Design review of a nanobody against a DUF3168 domain-containing protein

The target is a DUF3168 domain-containing protein from Hyphomicrobiales: MSSDPSLALQAAFLHAIVDGAPAVAGRVYDTPPASAVFPYVTIGEIQVNADLADCYGGSESFVDVHVWSRAVGFPEAKRIADGIRDALHDVELTLEDHSLGLLHFRDARTLRDPDGVTNHIAMTFRALTQPA

The starting nanobody, numbered sequentially along its chain: QVQLVESGGGLVQAEGSLRLSCLVSGDIFSSASLGWYRQAPGKQREFVARITSFGSIRYADSVRGRFTISKDNSKKTLYLQMGSLQPEDTAVYYCRLSYERVYWGQGTQVTVSS

Structure prediction before any mutation:
Amino acid sequence: MSSDPSLALQAAFLHAIVDGAPAVAGRVYDTPPASAVFPYVTIGEIQVNADLADCYGGSESFVDVHVWSRAVGFPEAKRIADGIRDALHDVELTLEDHSLGLLHFRDARTLRDPDGVTNHIAMTFRALTQPA
Amino acid sequence: QVQLVESGGGLVQAEGSLRLSCLVSGDIFSSASLGWYRQAPGKQREFVARITSFGSIRYADSVRGRFTISKDNSKKTLYLQMGSLQPEDTAVYYCRLSYERVYWGQGTQVTVSS
């Protein structure tokens, strides 16, 4: 409950992504609406390793971020992803009830959805946090 | 063992320039995110500039256009070229390296006199 950083991370990511990806015009969702306008971003699963060593007193979290685009080809999605990476990687975000020790971009995969028209970049970030 | 050693600080008059250097020991320099922070007396440490391993650069608004961050992977050295210095830039400047962990240098004093 209070030691789980997931809600704080999601809120901080939402704010940072809105600033770092102006092309999505604030369309950053947990669960997108059925009629979501492209491009948009979703903050996906947050995996929290609750057993991060006691000597740190905190958590290691992996946060998924997804870019969705229907422009021709991948350039729009890639520009949005670059902006997200720049807004988050090694940036000191303010977290409610937690301190952020480290935030790093880990990887991205470029995908085409089965519908053949939706471009998707799946990104993963690693965060180390402690209760504040 | 990663150690960060800053140098290049000193006393300079307003509108002057200084170049800070941070020599990093260890093999992770080229893979790490590197940056400069500063702390004025009685204030919290604040972000100044950062350069990532993939070349992305960010500056605090207060220094944009006056400071330039750069690095030399072969010399394992991070630089901060500071121009148009003002008294409010007076602070201890710290080198920061972020990889699997965060490492800090001990800092170098920059004093800007009017």
């Amino acid at each position: 409950m209070s030691s789980d950083p997931s809600l704080a991370l999601q809120a901080a990511f939402l704010h940072a992504i809105v600033d770092g990806a102006p092309a999505v015009a604030g369309r950053v969702y947990d669960t997108p609406p059925a009629s979501a306008v492209f491009p948009y971003v979703t903050i996906g699963e947050i995996q929290v390793n609750a057993d991060l060593a006691d000597c740190y007193g905190g958590s290691e979290s992996f946060v998924d971020v997804h870019v969705w685009s229907r422009a021709v080809g991948f350039p729009e999605a890639k520009r949005i992803a670059d902006g997200i990476r720049d807004a988050l990687h090694d940036v000191e975000l303010t977290l409610e009830d937690h301190s952020l020790g480290l935030l790093h971009f880990r990887d991205a995969r470029t995908l085409r959805d089965p519908d053949g028209v939706t471009n998707h970049i799946a990104m993963t970030f690693r965060a180390l946090t402690q209760p504040a | 063992q990663v150690q960060l050693v800053e140098s290049g600080g000193g006393l300079v008059q307003a509108e002057g320039s200084l170049r800070l250097s941070c020599l990093v020991s260890g093999d992770i320099f080229s893979s790490a995110s590197l940056g400069w922070y500063r702390q004025a007396p009685g204030k919290q440490r604040e972000f100044v500039a950062r350069i990532t391993s993939f070349g992305s650069i960010r500056y605090a608004d207060s220094v944009r256009g006056r400071f330039t961050i750069s690095k030399d992977n072969s010399k394992k050295t991070l630089y901060l070229q500071m121009g148009s210095l003002q008294p409010e830039d007076t602070a201890v400047y710290y080198c920061r390296l972020s990889y699997e962990r965060v490492y800090w240098g001990q800092g170098t004093q920059v004093t800007v006199s009017s």

All structures and changes in binding described here are computed predictions, and none has been confirmed by measurement.

The binder is first changed by Ser56Met/Arg58Tyr, and what follows is a large predicted impairment of binding. In the starting design, the incumbent until a mutant betters it, both CDR2 residues hydrogen-bond to target Asp86, with Arg58 reaching its backbone and also resting against target Val91. The mutant cannot be placed reliably on the target. Methionine has no hydroxyl to offer, and tyrosine removes a positive charge near an acidic residue, so either could be responsible.

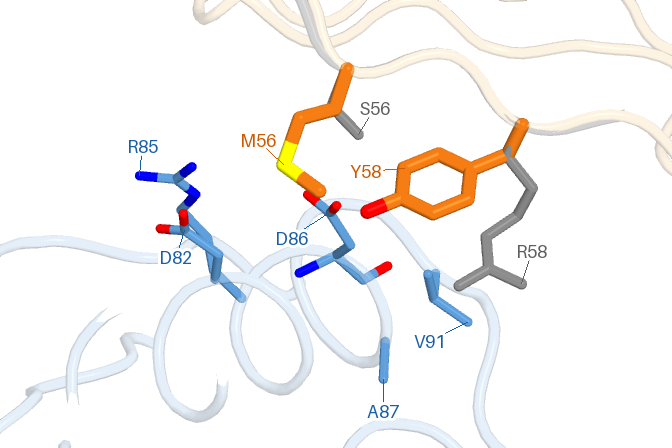
Ser56Met/Arg58Tyr laid onto the incumbent's pose, with old side chains gray, new ones orange, and target residues including Asp86 and Val91 blue. In every panel, a dashed line is a polar contact in that particular model; the text follows the consensus of the predictions, so the two can differ.

Assuming the binder acquires Ser33Gly/Arg50Leu, the complex is expected to be far less stable. Ser33 in CDR1 hydrogen-bonds to target Asp90, while Arg50 in CDR2 lies against that aspartate and bonds to the backbone of target His89. No dependable pose emerges for the mutant. Neither new residue has a polar side chain, which may leave the carboxylate short of partners.

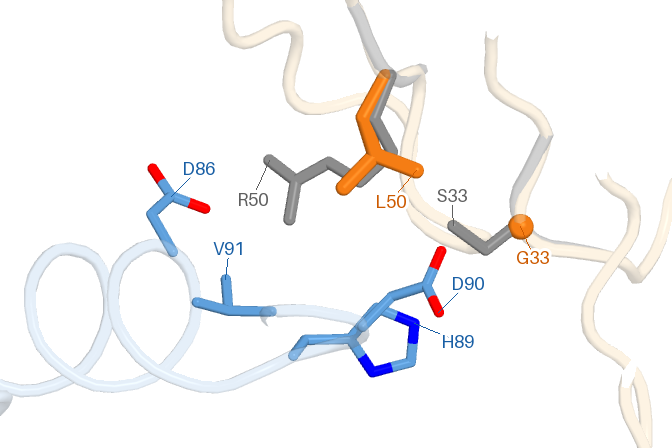
Ser33Gly/Arg50Leu overlaid on the incumbent's pose, near target His89 and Asp90.

For Phe54Thr/Tyr99Thr, the predicted effect is unfavorable for binding. The incumbent's Phe54, in CDR2, sits against target Arg85 and His89, and its Tyr99, in CDR3, uses its backbone to bond to target His104. The mutant's placement is uncertain. Threonine covers much less surface than a phenyl ring, and its branching could also disturb the backbone at 99.

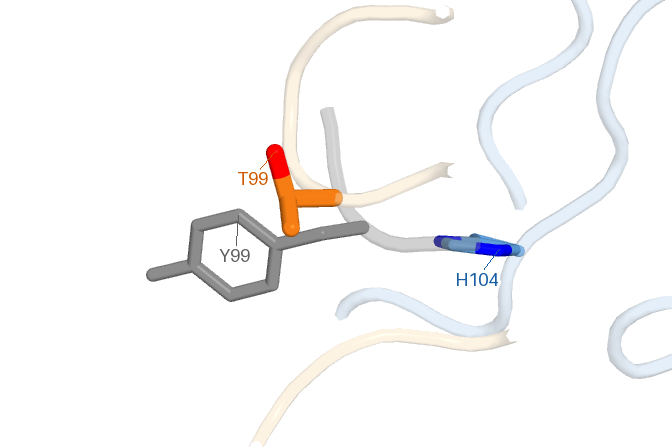
The Tyr99Thr replacement beside target His104.

Changing the binder by Ser33Tyr/Arg96His brings a severe impairment of modelled binding. Both original residues engage target Asp90, Ser33 by a hydrogen bond and Arg96, from CDR3, by a salt bridge. With no trustworthy mutant pose, the likely explanations are that tyrosine crowds a site suited to serine, or that the shorter, mostly neutral histidine cannot maintain the ion pair.

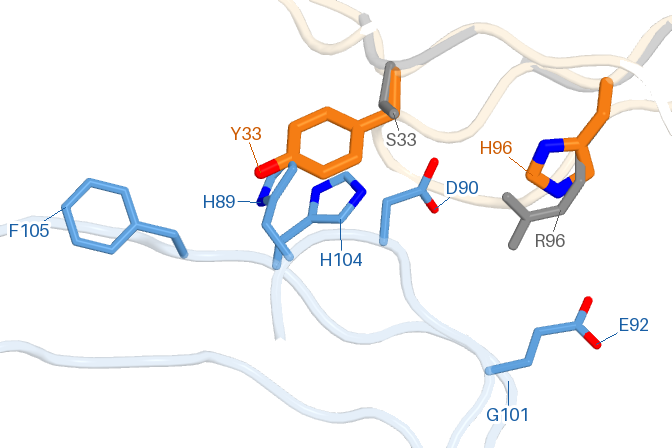
Ser33Tyr/Arg96His set on the incumbent's pose, with target Asp90, Glu92 and His104.

If the binder takes on Phe54Asp/Glu100Asp, the computed complex is much less stable. Its geometry is unresolved, but the replacements put a small acid where the ring met target Arg85 and His89, and shorten the CDR3 glutamate that forms salt bridges with target Arg106 and Arg126. Negative charge near these arginines seems insufficient when surface and reach are given up.

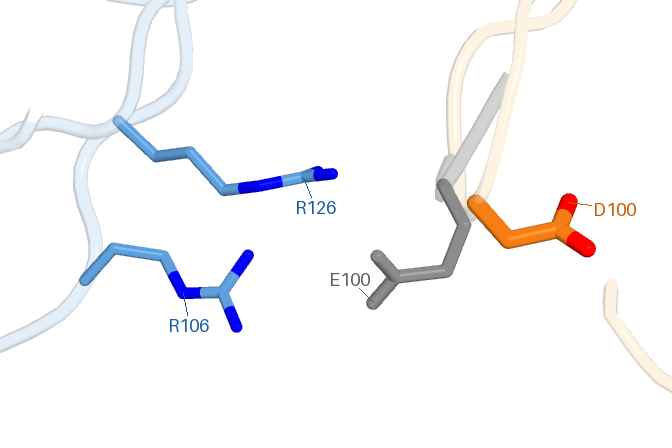
Glu100Asp superimposed on the incumbent's pose, with target Arg106 and Arg126.

The effect of Ser33Arg/Arg50Gly is predicted to be strongly unfavorable. The binder gives up the serine hydroxyl at target Asp90 and the side chain that reached the backbone of target His89, and it finds no convincing position. An arginine at 33 might seem a natural partner for aspartate, but it may be too long here, while glycine at 50 may leave a gap.

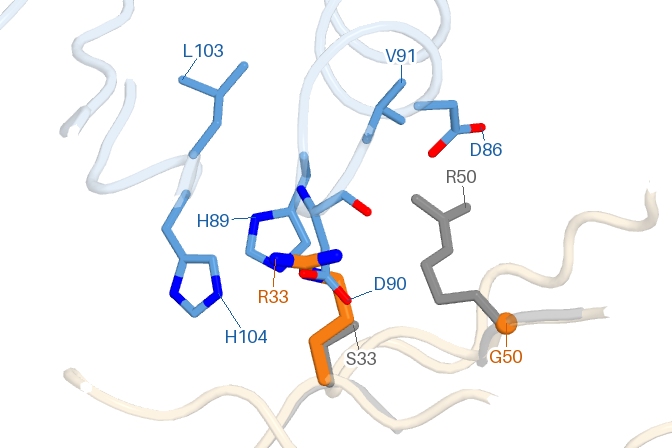
Ser33Arg/Arg50Gly laid onto the incumbent's pose, among target His89, Asp90 and His104.

The binder is changed by Arg58Glu/Arg96Tyr, and predicted binding suffers greatly. Arg58 had touched target Asp86 and Val91, and Arg96 had paired with target Asp90; the new contacts cannot be assigned. Removing both arginines and adding an acid plausibly makes the binder a poor electrostatic match for this acidic patch.

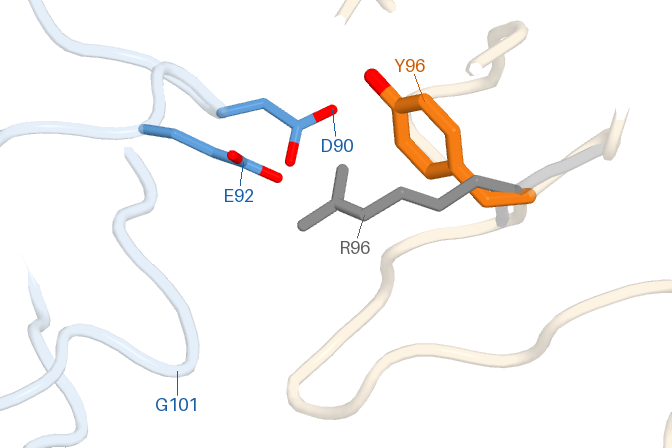
Arg96Tyr overlaid on the incumbent's pose, with target Asp90, Glu92 and Gly101.

Assuming the binder acquires Arg50His/Tyr99Leu, the complex is predicted to be more stable, and this mutant becomes the incumbent. His50 still lies against target Asp90, though without the bond to the His89 backbone, and Leu99 preserves the main-chain bond to target His104. Elsewhere, binder Glu100 gains a backbone hydrogen bond to target Arg126, while binder Arg58 loses its bond to target Asp86. A compact polar ring may fit better beside Asp90, or leucine may let CDR3 settle differently; the two contributions cannot be separated.

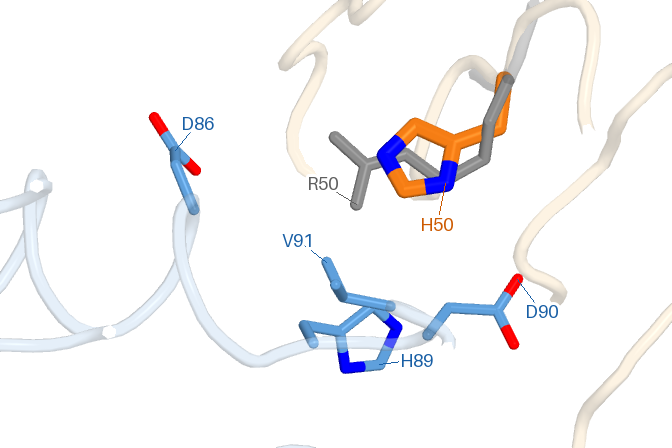
Arg50His among target Asp86, His89, Asp90 and Val91.

On this new incumbent, Ser56Ala/Leu99His has an unfavorable computed effect on binding. Ala56 touches target Asp86 but cannot hydrogen-bond to it as serine did. His99 keeps the backbone bond to target His104, and binder Phe54 gains contact with target Phe105. The missing hydroxyl is the most visible cost, although the histidine may contribute too.

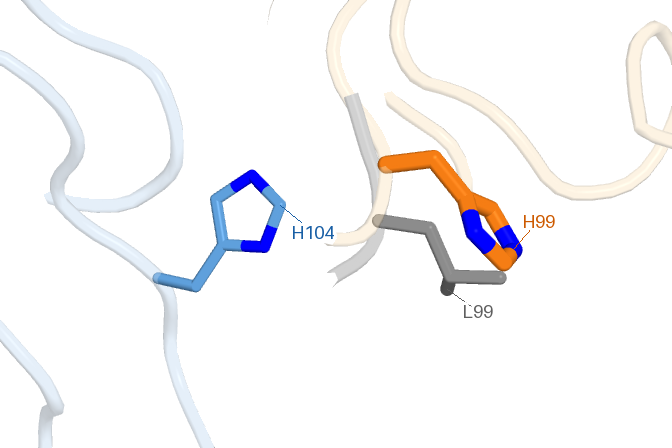
The Leu99His replacement next to target His104.

Altering the binder by Arg58Met/Leu99Ile leads to a large loss in predicted binding. In the incumbent, Arg58 leans on target Val91 and the Leu99 backbone bonds to target His104. Methionine and isoleucine could in principle do the same, yet the mutant has no reliable pose, so the contacts do not explain this result.

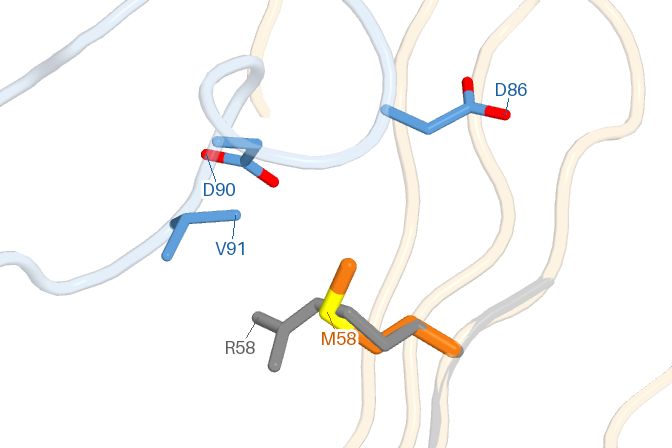
Arg58Met set on the incumbent's pose, near target Asp86, Asp90 and Val91.

With His50Asn/Arg58Val in the binder, the complex is expected to be far less stable. These CDR2 positions had rested on target Asp90 and Val91 respectively, and where the mutant sits is unclear. Both new side chains are smaller and may fail to reach across to this target loop.

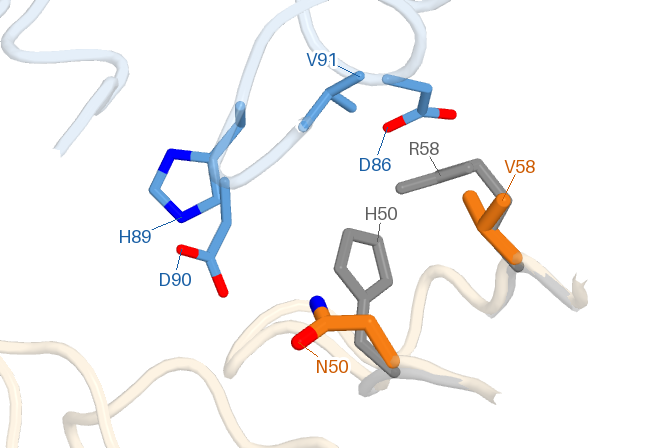
His50Asn/Arg58Val superimposed on the incumbent's pose, by target Asp90 and Val91.

For Ser33Thr/Glu100Val, the modelled effect on binding is highly unfavorable. The incumbent bonds to target Asp90 through Ser33 and to target Arg126 through the Glu100 backbone, whereas the mutant yields no credible arrangement. Threonine keeps a hydroxyl, but its extra methyl may crowd the site. Valine, meanwhile, removes a negative charge near the target arginine.

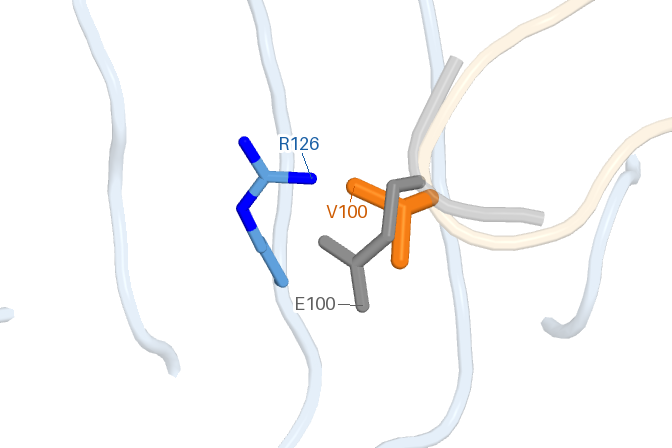
Glu100Val laid onto the incumbent's pose, beside target Arg126.

The binder is changed by Phe54Tyr/Leu99Gln, and what follows is a steep predicted decline in binding. Phe54 had covered target Arg85 and His89, with the Leu99 backbone holding target His104. Both replacements add polarity, and the tyrosine hydroxyl might be awkward to accommodate, but the mutant's pose is too uncertain to show a cause.

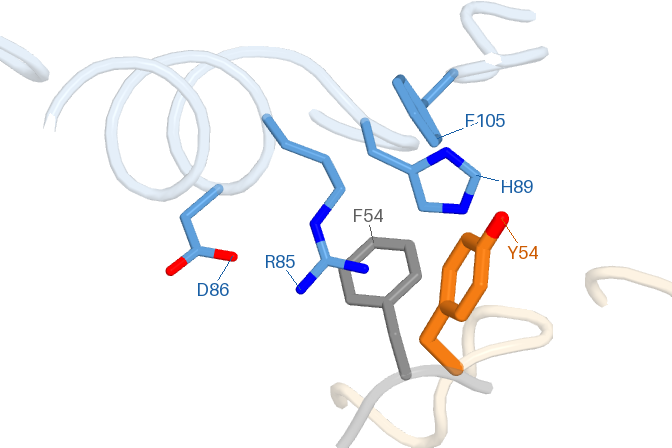
Phe54Tyr with target Arg85, Asp86, His89 and Phe105.

Should the binder acquire Thr52Val/Glu100Asn, the complex is computed to be much less stable. Thr52 in CDR2 had touched target His89, and the Glu100 backbone had bonded to target Arg126; the mutant cannot be positioned with confidence. Valine is close to threonine in shape, so suspicion falls more on the lost charge at 100, though this pair cannot establish that.

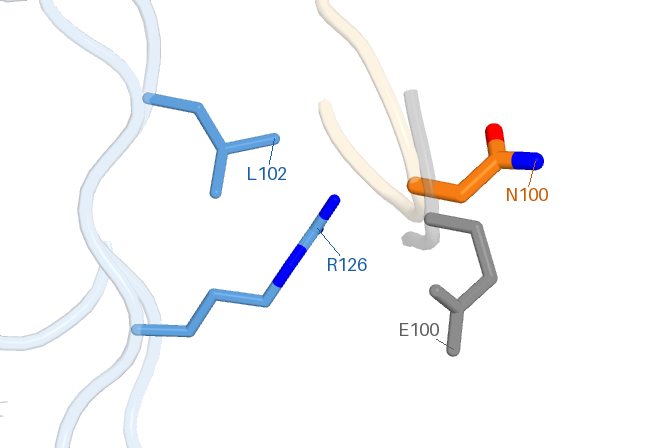
Glu100Asn near target Leu102 and Arg126.

The predicted effect of Thr52Ile/Glu100Leu is very unfavorable for binding. The same contacts with target His89 and Arg126 are at stake, and again no firm pose results. Isoleucine may be too bulky at 52. Aspartate, valine, asparagine and leucine at 100 have now all appeared in much poorer mutants, suggesting that both the length and charge of glutamate matter, although each came with another replacement.

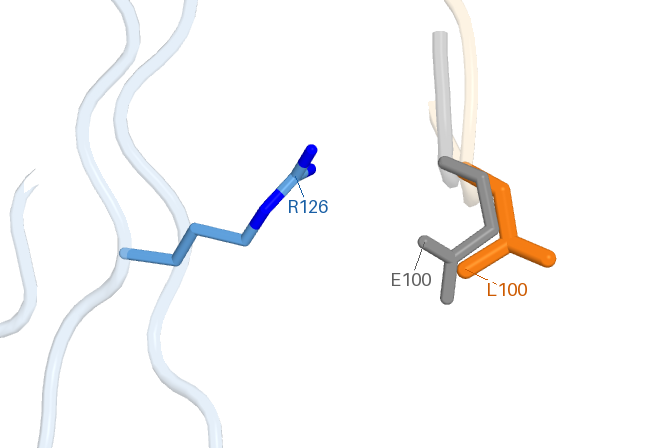
Glu100Leu overlaid on the incumbent's pose, with target Arg126.

Changing the binder by Phe54Trp/Ser56Asn enhances predicted binding, and both replacements pass into the incumbent. Trp54 retains the contacts with target Arg85 and His89, extends to Phe105 and hydrogen-bonds to Asp86. Asn56 rests against target Asp86 without the bond that serine made. The indole's broader face and its NH donor offer a plausible explanation, but tryptophan is not tested apart from asparagine.

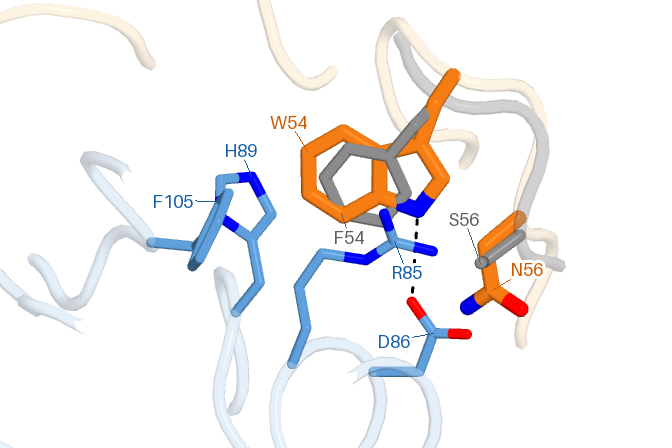
Phe54Trp/Ser56Asn with target Arg85, Asp86, His89 and Phe105.

Assuming the binder acquires Ser53Glu/Leu99Gln, the complex is predicted to be about as stable as before, so the incumbent stays. Ser53 in CDR2 had no persistent contact, whereas Glu53 lies against target His89 and hydrogen-bonds to it. Gln99 keeps the backbone bond to target His104. The new contact may be worth little, or glutamine may offset it. That Leu99Gln is tolerated here also hints that tyrosine was the larger problem in Phe54Tyr/Leu99Gln.

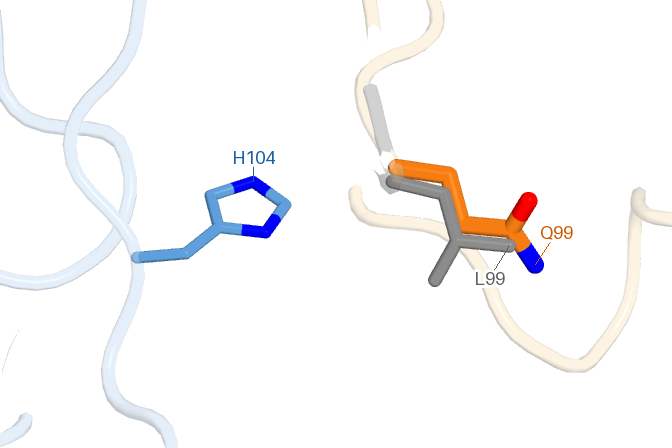
The Leu99Gln replacement alongside target His104.

For Thr52Val/Ser53Glu, the computed effect is favorable for binding, and the mutant becomes the incumbent. Val52 touches target His89 as threonine did, and Glu53 again adds contact and a hydrogen bond to that histidine. Binder His50 now bonds to target Asp90, and binder Asn56 exchanges its packing against target Asp86 for a hydrogen bond, while Trp54 loses its own bond there. CDR2 appears to settle into a better fit, whether through valine or through Glu53 with Leu99 retained. Valine's acceptance here further implicates asparagine in the earlier Thr52Val/Glu100Asn result.

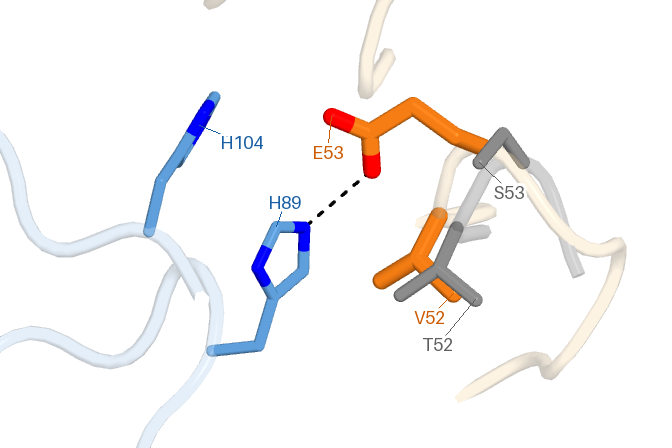
Thr52Val/Ser53Glu with target His89 and His104.

The best design overall carries Arg50His/Thr52Val/Ser53Glu/Phe54Trp/Ser56Asn/Tyr99Leu. It is predicted to bind far better than the start, and its interface is modelled with confidence.

Its sequence: QVQLVESGGGLVQAEGSLRLSCLVSGDIFSSASLGWYRQAPGKQREFVAHIVEWGNIRYADSVRGRFTISKDNSKKTLYLQMGSLQPEDTAVYYCRLSLERVYWGQGTQVTVSS

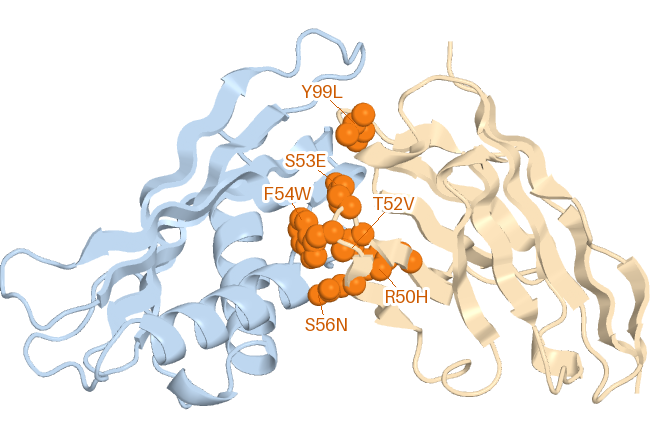
The whole final complex, with the target pale blue, the binder pale orange and the side chains that differ from the start as orange spheres.

The predictions favor a binder that surrounds target Asp90 with polar partners: small serines at 33 and 98, histidine at 50 and a salt-bridging arginine at 96. Around target His89 they favor a compact valine at 52, a hydrogen-bonding glutamate at 53 and a broad tryptophan at 54, which also covers target Arg85 and Phe105. Position 56 appears best served by a short polar side chain able to bond to target Asp86.

Along the target's strands, binder Ser98 and the Leu99 backbone hold His104, the Glu100 backbone holds Arg126, and Val102 meets Leu102. Leucine at 99 and glutamate at 100 are the best-supported choices, even though their bonds use the main chain. Framework Tyr37 adds a hydrogen bond to target Glu92, but like Ser98 and Val102 it is never varied.

The predictions argue against replacing binder Ser33, Arg96 or Glu100, against leucine, glycine or asparagine at 50, and against small polar residues or tyrosine at 54. They also favor keeping Arg58: it has no steady contact in the final model, yet every mutant lacking it fares far worse. Because all replacements come in pairs, these preferences are firmer for the combinations than for any single position.